The starting design is a helical, 77-residue minibinder that lies across the strands of a bacterial MORN repeat variant.

Starting design: QKIYNEKEPDKLMDVALDFHIKYFKAFEKILKSVSKDMSEKEFIRIVNKIMKGIKKLSKKELHELFLAFQFFLNDNQ

Target: MGKTCAEVPTPKSTPVKPTELIDGVTIKYHADGQSIWSRGRIIDGEPDGYWEWYRKDGTLKRSGHFNRGESVGEWITYDRDGQPYKRSQKANAAPDTLHKK

Predicted structure:
Amino acid sequence: MGKTCAEVPTPKSTPVKPTELIDGVTIKYHADGQSIWSRGRIIDGEPDGYWEWYRKDGTLKRSGHFNRGESVGEWITYDRDGQPYKRSQKANAAPDTLHKK
Amino acid sequence: QKIYNEKEPDKLMDVALDFHIKYFKAFEKILKSVSKDMSEKEFIRIVNKIMKGIKKLSKKELHELFLAFQFFLNDNQ
């Protein structure tokens, strides 16, 4: 009977939220409103820190870092089995990608 | 021997991801402004309006972006 949105798990009945902010972590959903598209922190309207993107089936597709809206460091793309298959290096990032996580 | 140039769904997702990563706020605005019934011409007009003052996208980039957004809007059901 209560209609309270108390940090329930994946929403099942109200998939109209394309983006949620939960304890400092922004979660954006795929168009179905249920599958996670991306998650990470936003500071002053810009992505910051570690971010992940997911396919509709829930598998990880891409990960990397932002510095106040600028993509920095190493970006990794994963196949559907979860294996990294492509790595990109963003120019002018902080010192190398070995320590950026 | 690039395996992902031949896999259209992952390529389209990469296009959307690249755009989201590079133009985070614009990506959100585009998703809220376009629909799966929209023509490519209307899509391009909306995207160019949102990207005004940020980045001028090439015709090739706009076409790829249209396909990527249409993929997500239609493949999600």
């Amino acid at each position: 009977m209560g209609k309270t949105c108390a940090e329930v798990p994946t929403p099942k009945s109200t998939p109209v939220k394309p983006t949620e902010l939960i304890d400092g972590v922004t979660i954006k959903y795929h168009a179905d409103g249920q599958s996670i598209w991306s998650r990470g922190r936003i500071i002053d309207g810009e992505p910051d820190g570690y971010w992940e993107w997911y396919r509709k089936d829930g598998t990880l597709k891409r990960s990397g870092h932002f510095n106040r809206g600028e993509s920095v460091g190493e970006w990794i793309t994963y196949d559907r089995d979860g294996q990294p298959y492509k790595r990109s290096q963003k120019a002018n990032a902080a010192p190398d990608t070995l320590h950026k996580k | 021997q690039k395996i992902y140039n031949e896999k259209e769904p992952d390529k389209l997702m990469d296009v959307a991801l690249d755009f989201h990563i590079k133009y985070f706020k614009a990506f959100e605005k585009i998703l809220k402004s376009v629909s799966k019934d929209m023509s490519e011409k209307e899509f391009i007009r909306i995207v160019n309006k949102i990207m005004k003052g940020i980045k001028k996208l090439s015709k090739k980039e706009l076409h790829e972006l249209f396909l990527a957004f249409q993929f997500f809007l239609n493949d999600n059901q």

All structures and binding effects described here are computed predictions, and none has been measured in an experiment.

Helix 1 supplies most of the interface. Its M13, A16, L17, H20 and I21 cover an aromatic surface formed by target W37, W53, F66 and W75, while its D10, D14 and D18 pair with the basic cluster of target R55, K61, R62 and R80. Helix 2 extends the footprint through F24, F27 and E28, and helix 4 and the following loop reach target W37 and K56. Every substitution is in the binder, and each mutant is built on and compared with the running best, initially the starting design.

The first mutant combines E28S and D75G. E28 forms a salt bridge with target K28, and D75 has a backbone hydrogen bond with target K56. Predicted affinity is essentially unchanged, and the starting design stays. S28 finds no lasting partner and G75 only grazes target A31 and K56, which suggests that neither original interaction is essential.

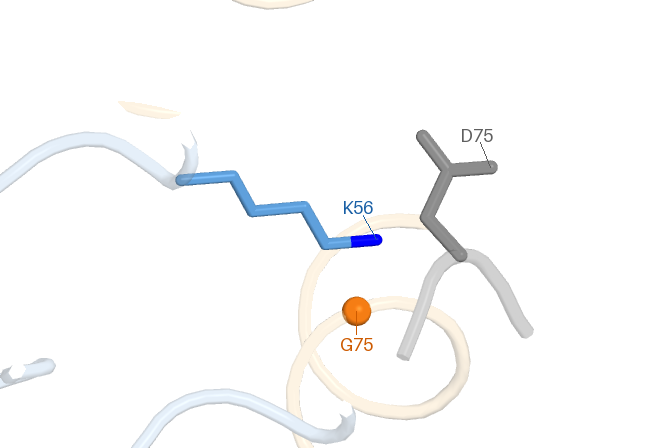
D75G near target K56, with the old binder overlaid on the new pose; close-ups show the old side chain in gray, the new in orange and target residues in blue. In every panel, a dashed line is a polar contact in that particular model; the description keeps to bonds found in a majority of the models.

I21W and F24W enlarge two hydrophobic residues: I21 rests on target W53, F66 and W75, and F24 on target I42, P47 and W51. The pair is predicted to destabilize the complex severely. The binder shifts, with W21 now meeting target S71, W75, S88 and K90, and W24 lying against target G69 and E70. One or both indole rings are probably too bulky for the original sites.

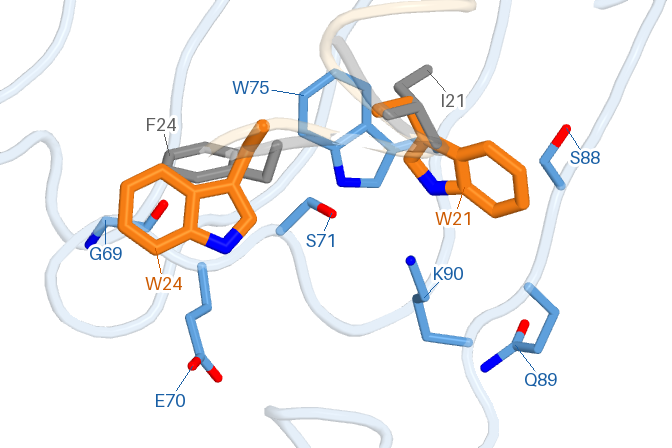
I21W and F24W with target G69, E70, S71, W75, S88 and K90, the old binder overlaid on the new pose.

I21F changes the same contact with target W53, F66 and W75, alongside L31R at a leucine that brushes target K28. Predicted affinity decreases. F21 keeps target W75 but trades W53 and F66 for S71 and K90, while R31 brings a positive charge close to target K28. A poorly fitting ring, charge repulsion or both could be responsible.

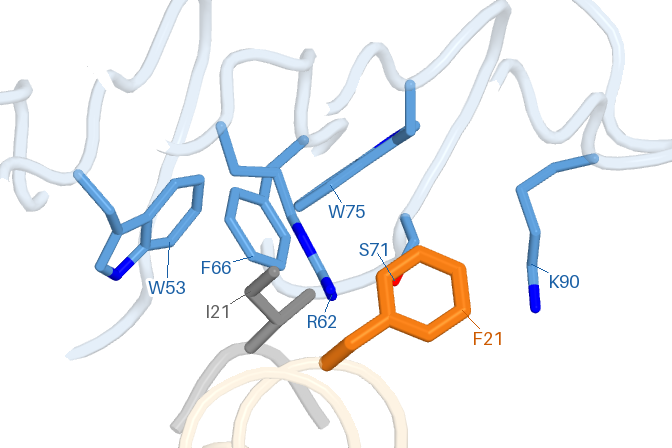
I21F among target W53, R62, F66, S71, W75 and K90.

I21Y replaces that isoleucine on the aromatic patch, and F27H replaces a ring lying against target W37. This mutant is far inferior by the score. Y21 touches target F66, S71 and W75 and hydrogen-bonds to K90, but leaves W53, and H27 hardly reaches target W37. New packing by binder H20 and D75 apparently cannot make up for the contacts lost with these tryptophans.

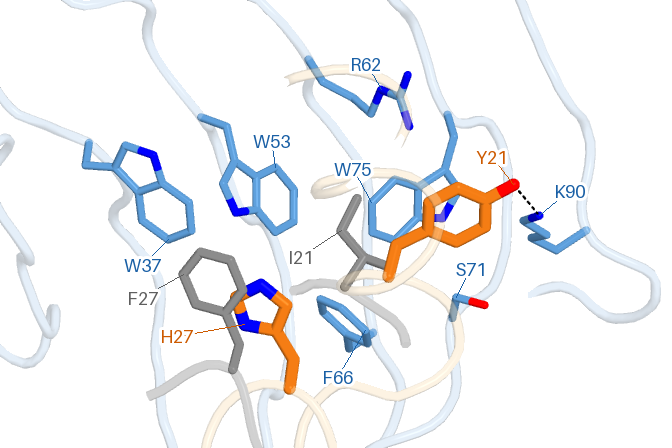
I21Y and F27H with target W37, W53, F66, S71, W75 and K90.

Y4R, M13S and E28W come together. Y4 has no stable contact, M13 lies against target W37, R55 and K61, and E28 pairs with target K28. The combination is predicted to impair binding. In a shifted pose, R4 stays free, S13 only skims target K61, and W28 leans on target K28 and W37. Losing the long, nonpolar methionine is a plausible cause, though its effect is not isolated.

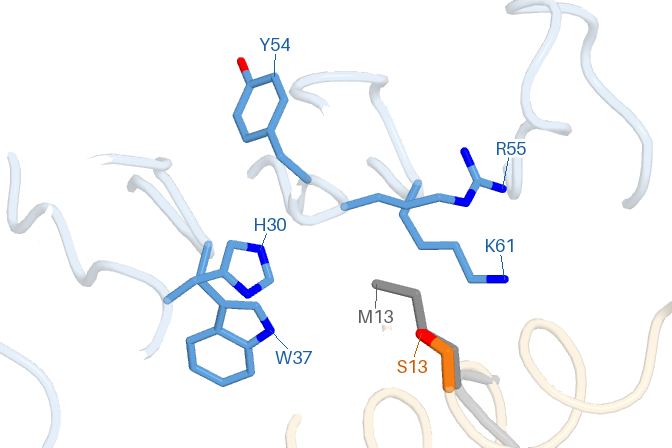
M13S with target H30, W37, Y54, R55 and K61.

D14K reverses a charge that pairs with target K61 and R62, and F24D puts an acid in place of the ring on target I42, P47 and W51. Predicted affinity falls. The binder adopts a different pose, in which K14 contacts target F66 and the G69 backbone and D24 hydrogen-bonds to target T19. The original pose would presumably force lysine against like charges and a carboxylate onto a nonpolar patch.

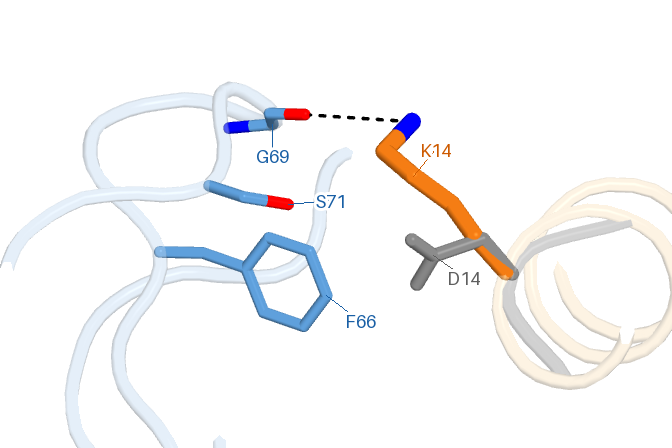
D14K with target F66, G69 and S71, the old binder overlaid on the new pose.

E6D and F71Y alter two residues with no persistent hold on the target. They are predicted to stabilize the complex, and the mutant becomes the running best. D6 lightly touches target R80, while Y71 lies against target K56 and makes a backbone hydrogen bond with it. An aromatic ring suits the long aliphatic stem of lysine, so the tyrosine looks the likelier contributor, although the two are not tested separately.

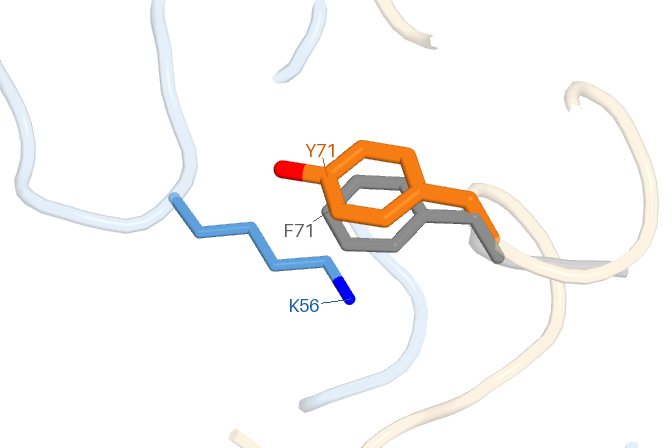
F71Y beside target K56, the old binder overlaid on the new pose.

L17I and F72L reshape the hydrophobic center, where L17 sits among target W37, W53, K61 and R62 and F72 rests on target W37. Predicted affinity increases, and both substitutions are carried forward. I17 and L72 keep those same partners, while a few contacts disappear elsewhere, including a salt bridge from binder K25 to target E46. A subtly better fit is possible, but the contacts do not explain the gain.

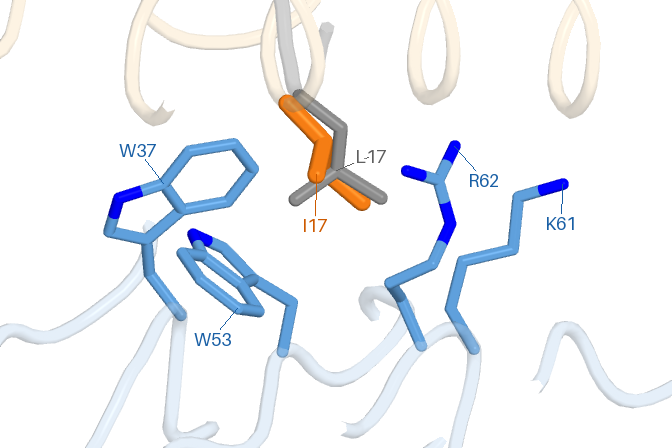
L17I among target W37, W53, K61 and R62.

D10E lengthens the acid bridging target R55 and R80, and Y71D removes the ring beside target K56. The result is inferior by the score. Salt bridges actually multiply: E10 adds target K61, D71 pairs with target K56, and binder K25 regains target E46. However, the tyrosine packing is gone, as are the backbone hydrogen bonds from binder positions 71 and 74 to target K56. Ion pairs, which compete with water, may be poor replacements.

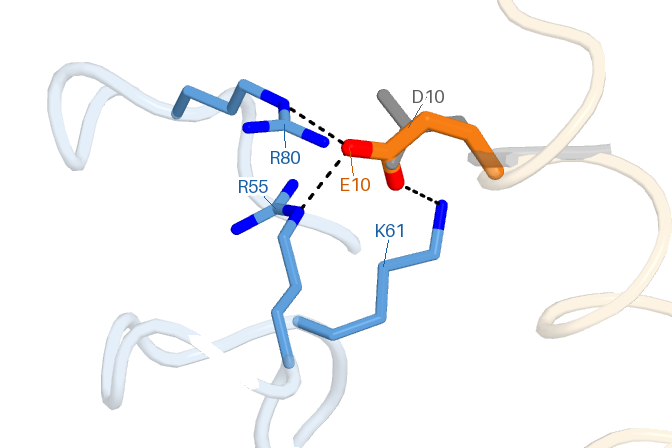
D10E with target R55, K61 and R80.

In the mutant with D6Q, P9K and D75P, the outgoing D6 and P9 just reach target R80, and D75 rests on target A31. The trio is predicted to improve binding and joins the running best. Q6 lies along target R80 and hydrogen-bonds to it, while K9 and P75 keep their predecessors' contacts. Binder D10 and H20 gain packing, and M13 loses target R55. Glutamine's reach may help, as may a loop stiffened by proline.

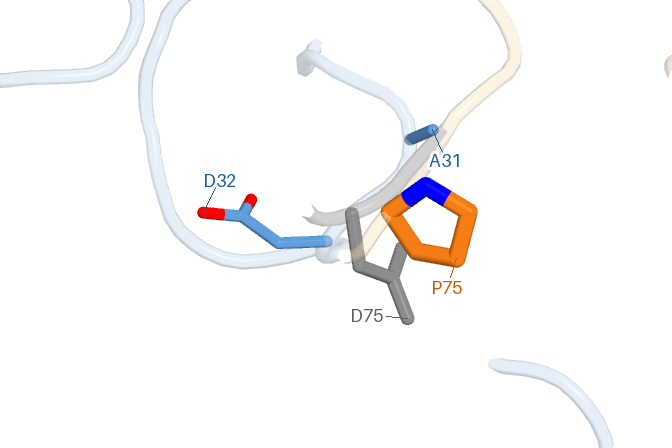
D75P beside target A31 and D32.

I17M changes the residue amid target W37, W53, K61 and R62, and F24K the ring covering target I42, P47 and W51. Predicted affinity decreases sharply. M17 retains its neighbors, but K24 holds only target P47, and the salt bridge from binder D10 to target R80 is among the contacts lost elsewhere. Putting a charge on the hydrophobic patch is the likelier problem, though methionine may share the blame.

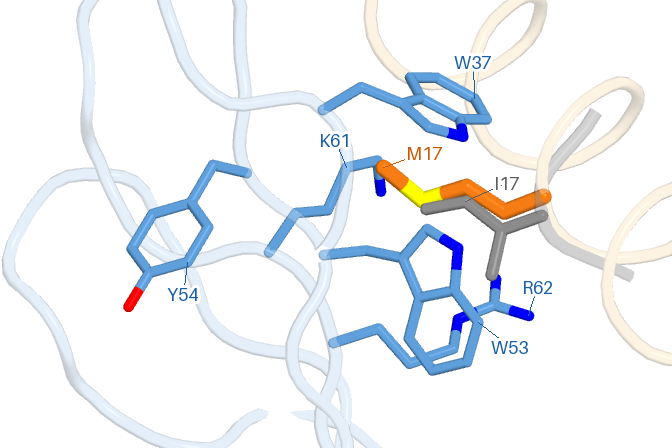
I17M among target W37, W53, Y54, K61 and R62.

I21M and N74D replace the isoleucine on target W53, F66 and W75 and an asparagine with a backbone hydrogen bond to target K56. The mutant is level by the score and is not kept. M21 preserves the aromatic contacts and adds target R62, and D74 maintains the hydrogen bond. Flexible methionine seems to fit where the rings tried at this position do not.

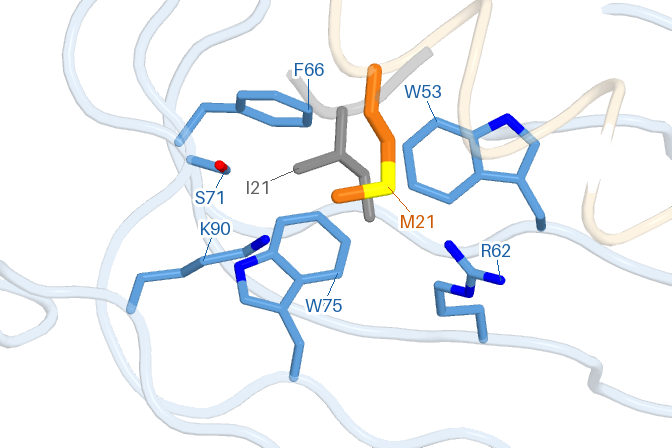
I21M with target W53, R62, F66, S71, W75 and K90.

A16L, Y71S and N74I affect an alanine against target W37 and the two residues holding target K56. Together they are predicted to destabilize the complex. L16 still meets target W37, but S71 disengages and I74 only brushes target A31, while binder M13, E28 and P75 lose some packing. Releasing target K56 is a likely cost, consistent with the mutant containing Y71D, although crowding by leucine cannot be excluded.

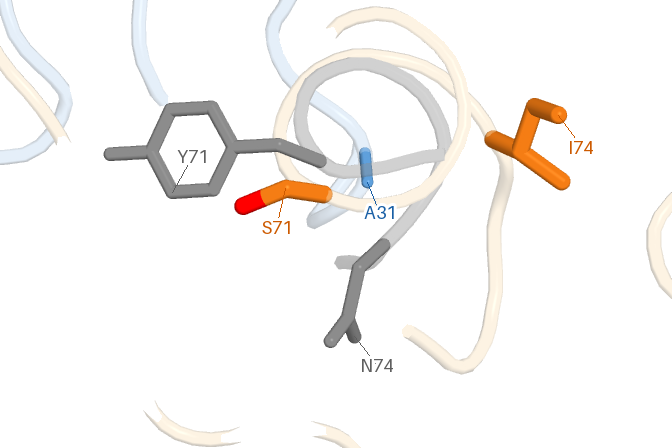
N74I and Y71S with target A31, the old binder overlaid on the new pose.

I3V trims a residue with no regular target partner, and L72M replaces the leucine on target W37. Predicted binding hardly moves, so the running best stands. V3 remains unengaged and M72 lies on the same tryptophan, suggesting that either aliphatic side chain serves there.

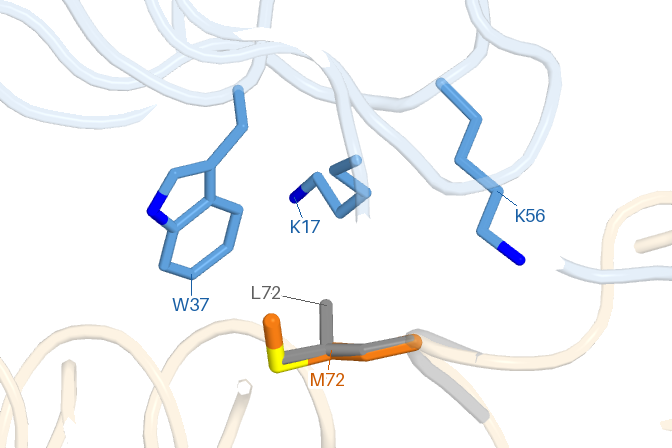
L72M with target K17, W37 and K56, the old binder overlaid on the new pose.

K25S, S35D and K56T change a lysine resting on target G45 and two loop residues, the binder's own S35 and K56, that make no sustained contact. The predicted stability of the complex is about the same, and the substitutions are not retained. None of the new residues engages the target, so the contact with target G45 appears dispensable.

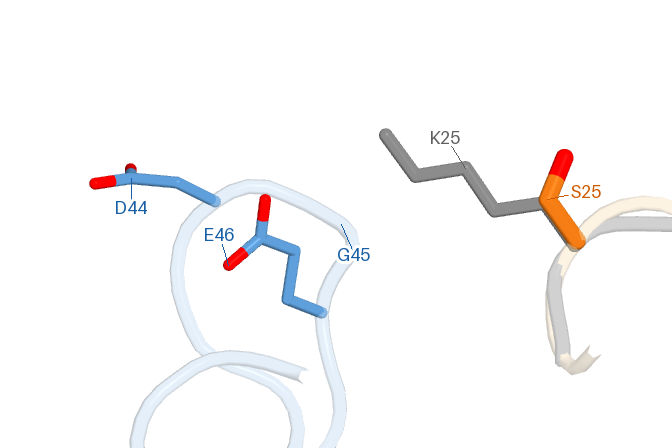
K25S near target D44, G45 and E46.

Q6N shortens the amide bonded to target R80, and K25R exchanges the lysine on target G45. Predicted affinity holds steady, leaving the running best in place. N6 still lies against target R80, now with a backbone hydrogen bond, and R25 keeps target G45 while bonding to the backbone of target D44. These peripheral sites seem to accept several polar arrangements.

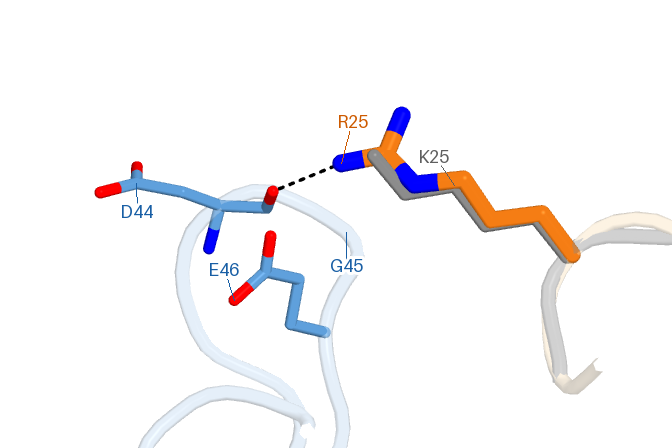
K25R near target D44, G45 and E46.

The best design overall carries E6Q, P9K, L17I, F71Y, F72L and D75P, and its predicted affinity is far higher than that of the starting design.

Final design: QKIYNQKEKDKLMDVAIDFHIKYFKAFEKILKSVSKDMSEKEFIRIVNKIMKGIKKLSKKELHELFLAFQYLLNPNQ

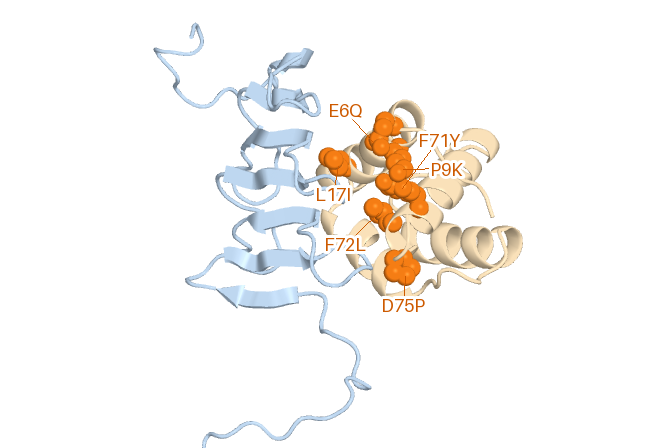
The whole final complex, with the target in pale blue, the binder in pale orange and side chains that differ from the start as orange spheres.

The predictions favor a binder that covers the target's aromatic surface with well-sized nonpolar side chains. Binder M13, A16, I17, F27 and L72 surround target W37, and binder H20 hydrogen-bonds to target W37 and W53. Position 21 does best with isoleucine or methionine, position 72 with leucine or methionine, and position 24 with phenylalanine on target I42, P47 and W51. Beside this core, the favored designs keep aspartates at 10, 14 and 18 facing the basic cluster, an amide at 6 against target R80, and tyrosine at 71 on target K56, supported by a backbone hydrogen bond from position 74.

Because the substitutions come in groups, individual preferences remain inferences. With that caution, the predictions argue against aromatic rings at binder position 21, tryptophan or a charge at 24, small polar residues at 13 or 71, histidine at 27, and positive charges at 14 or 31, where they would face the target's basic side chains.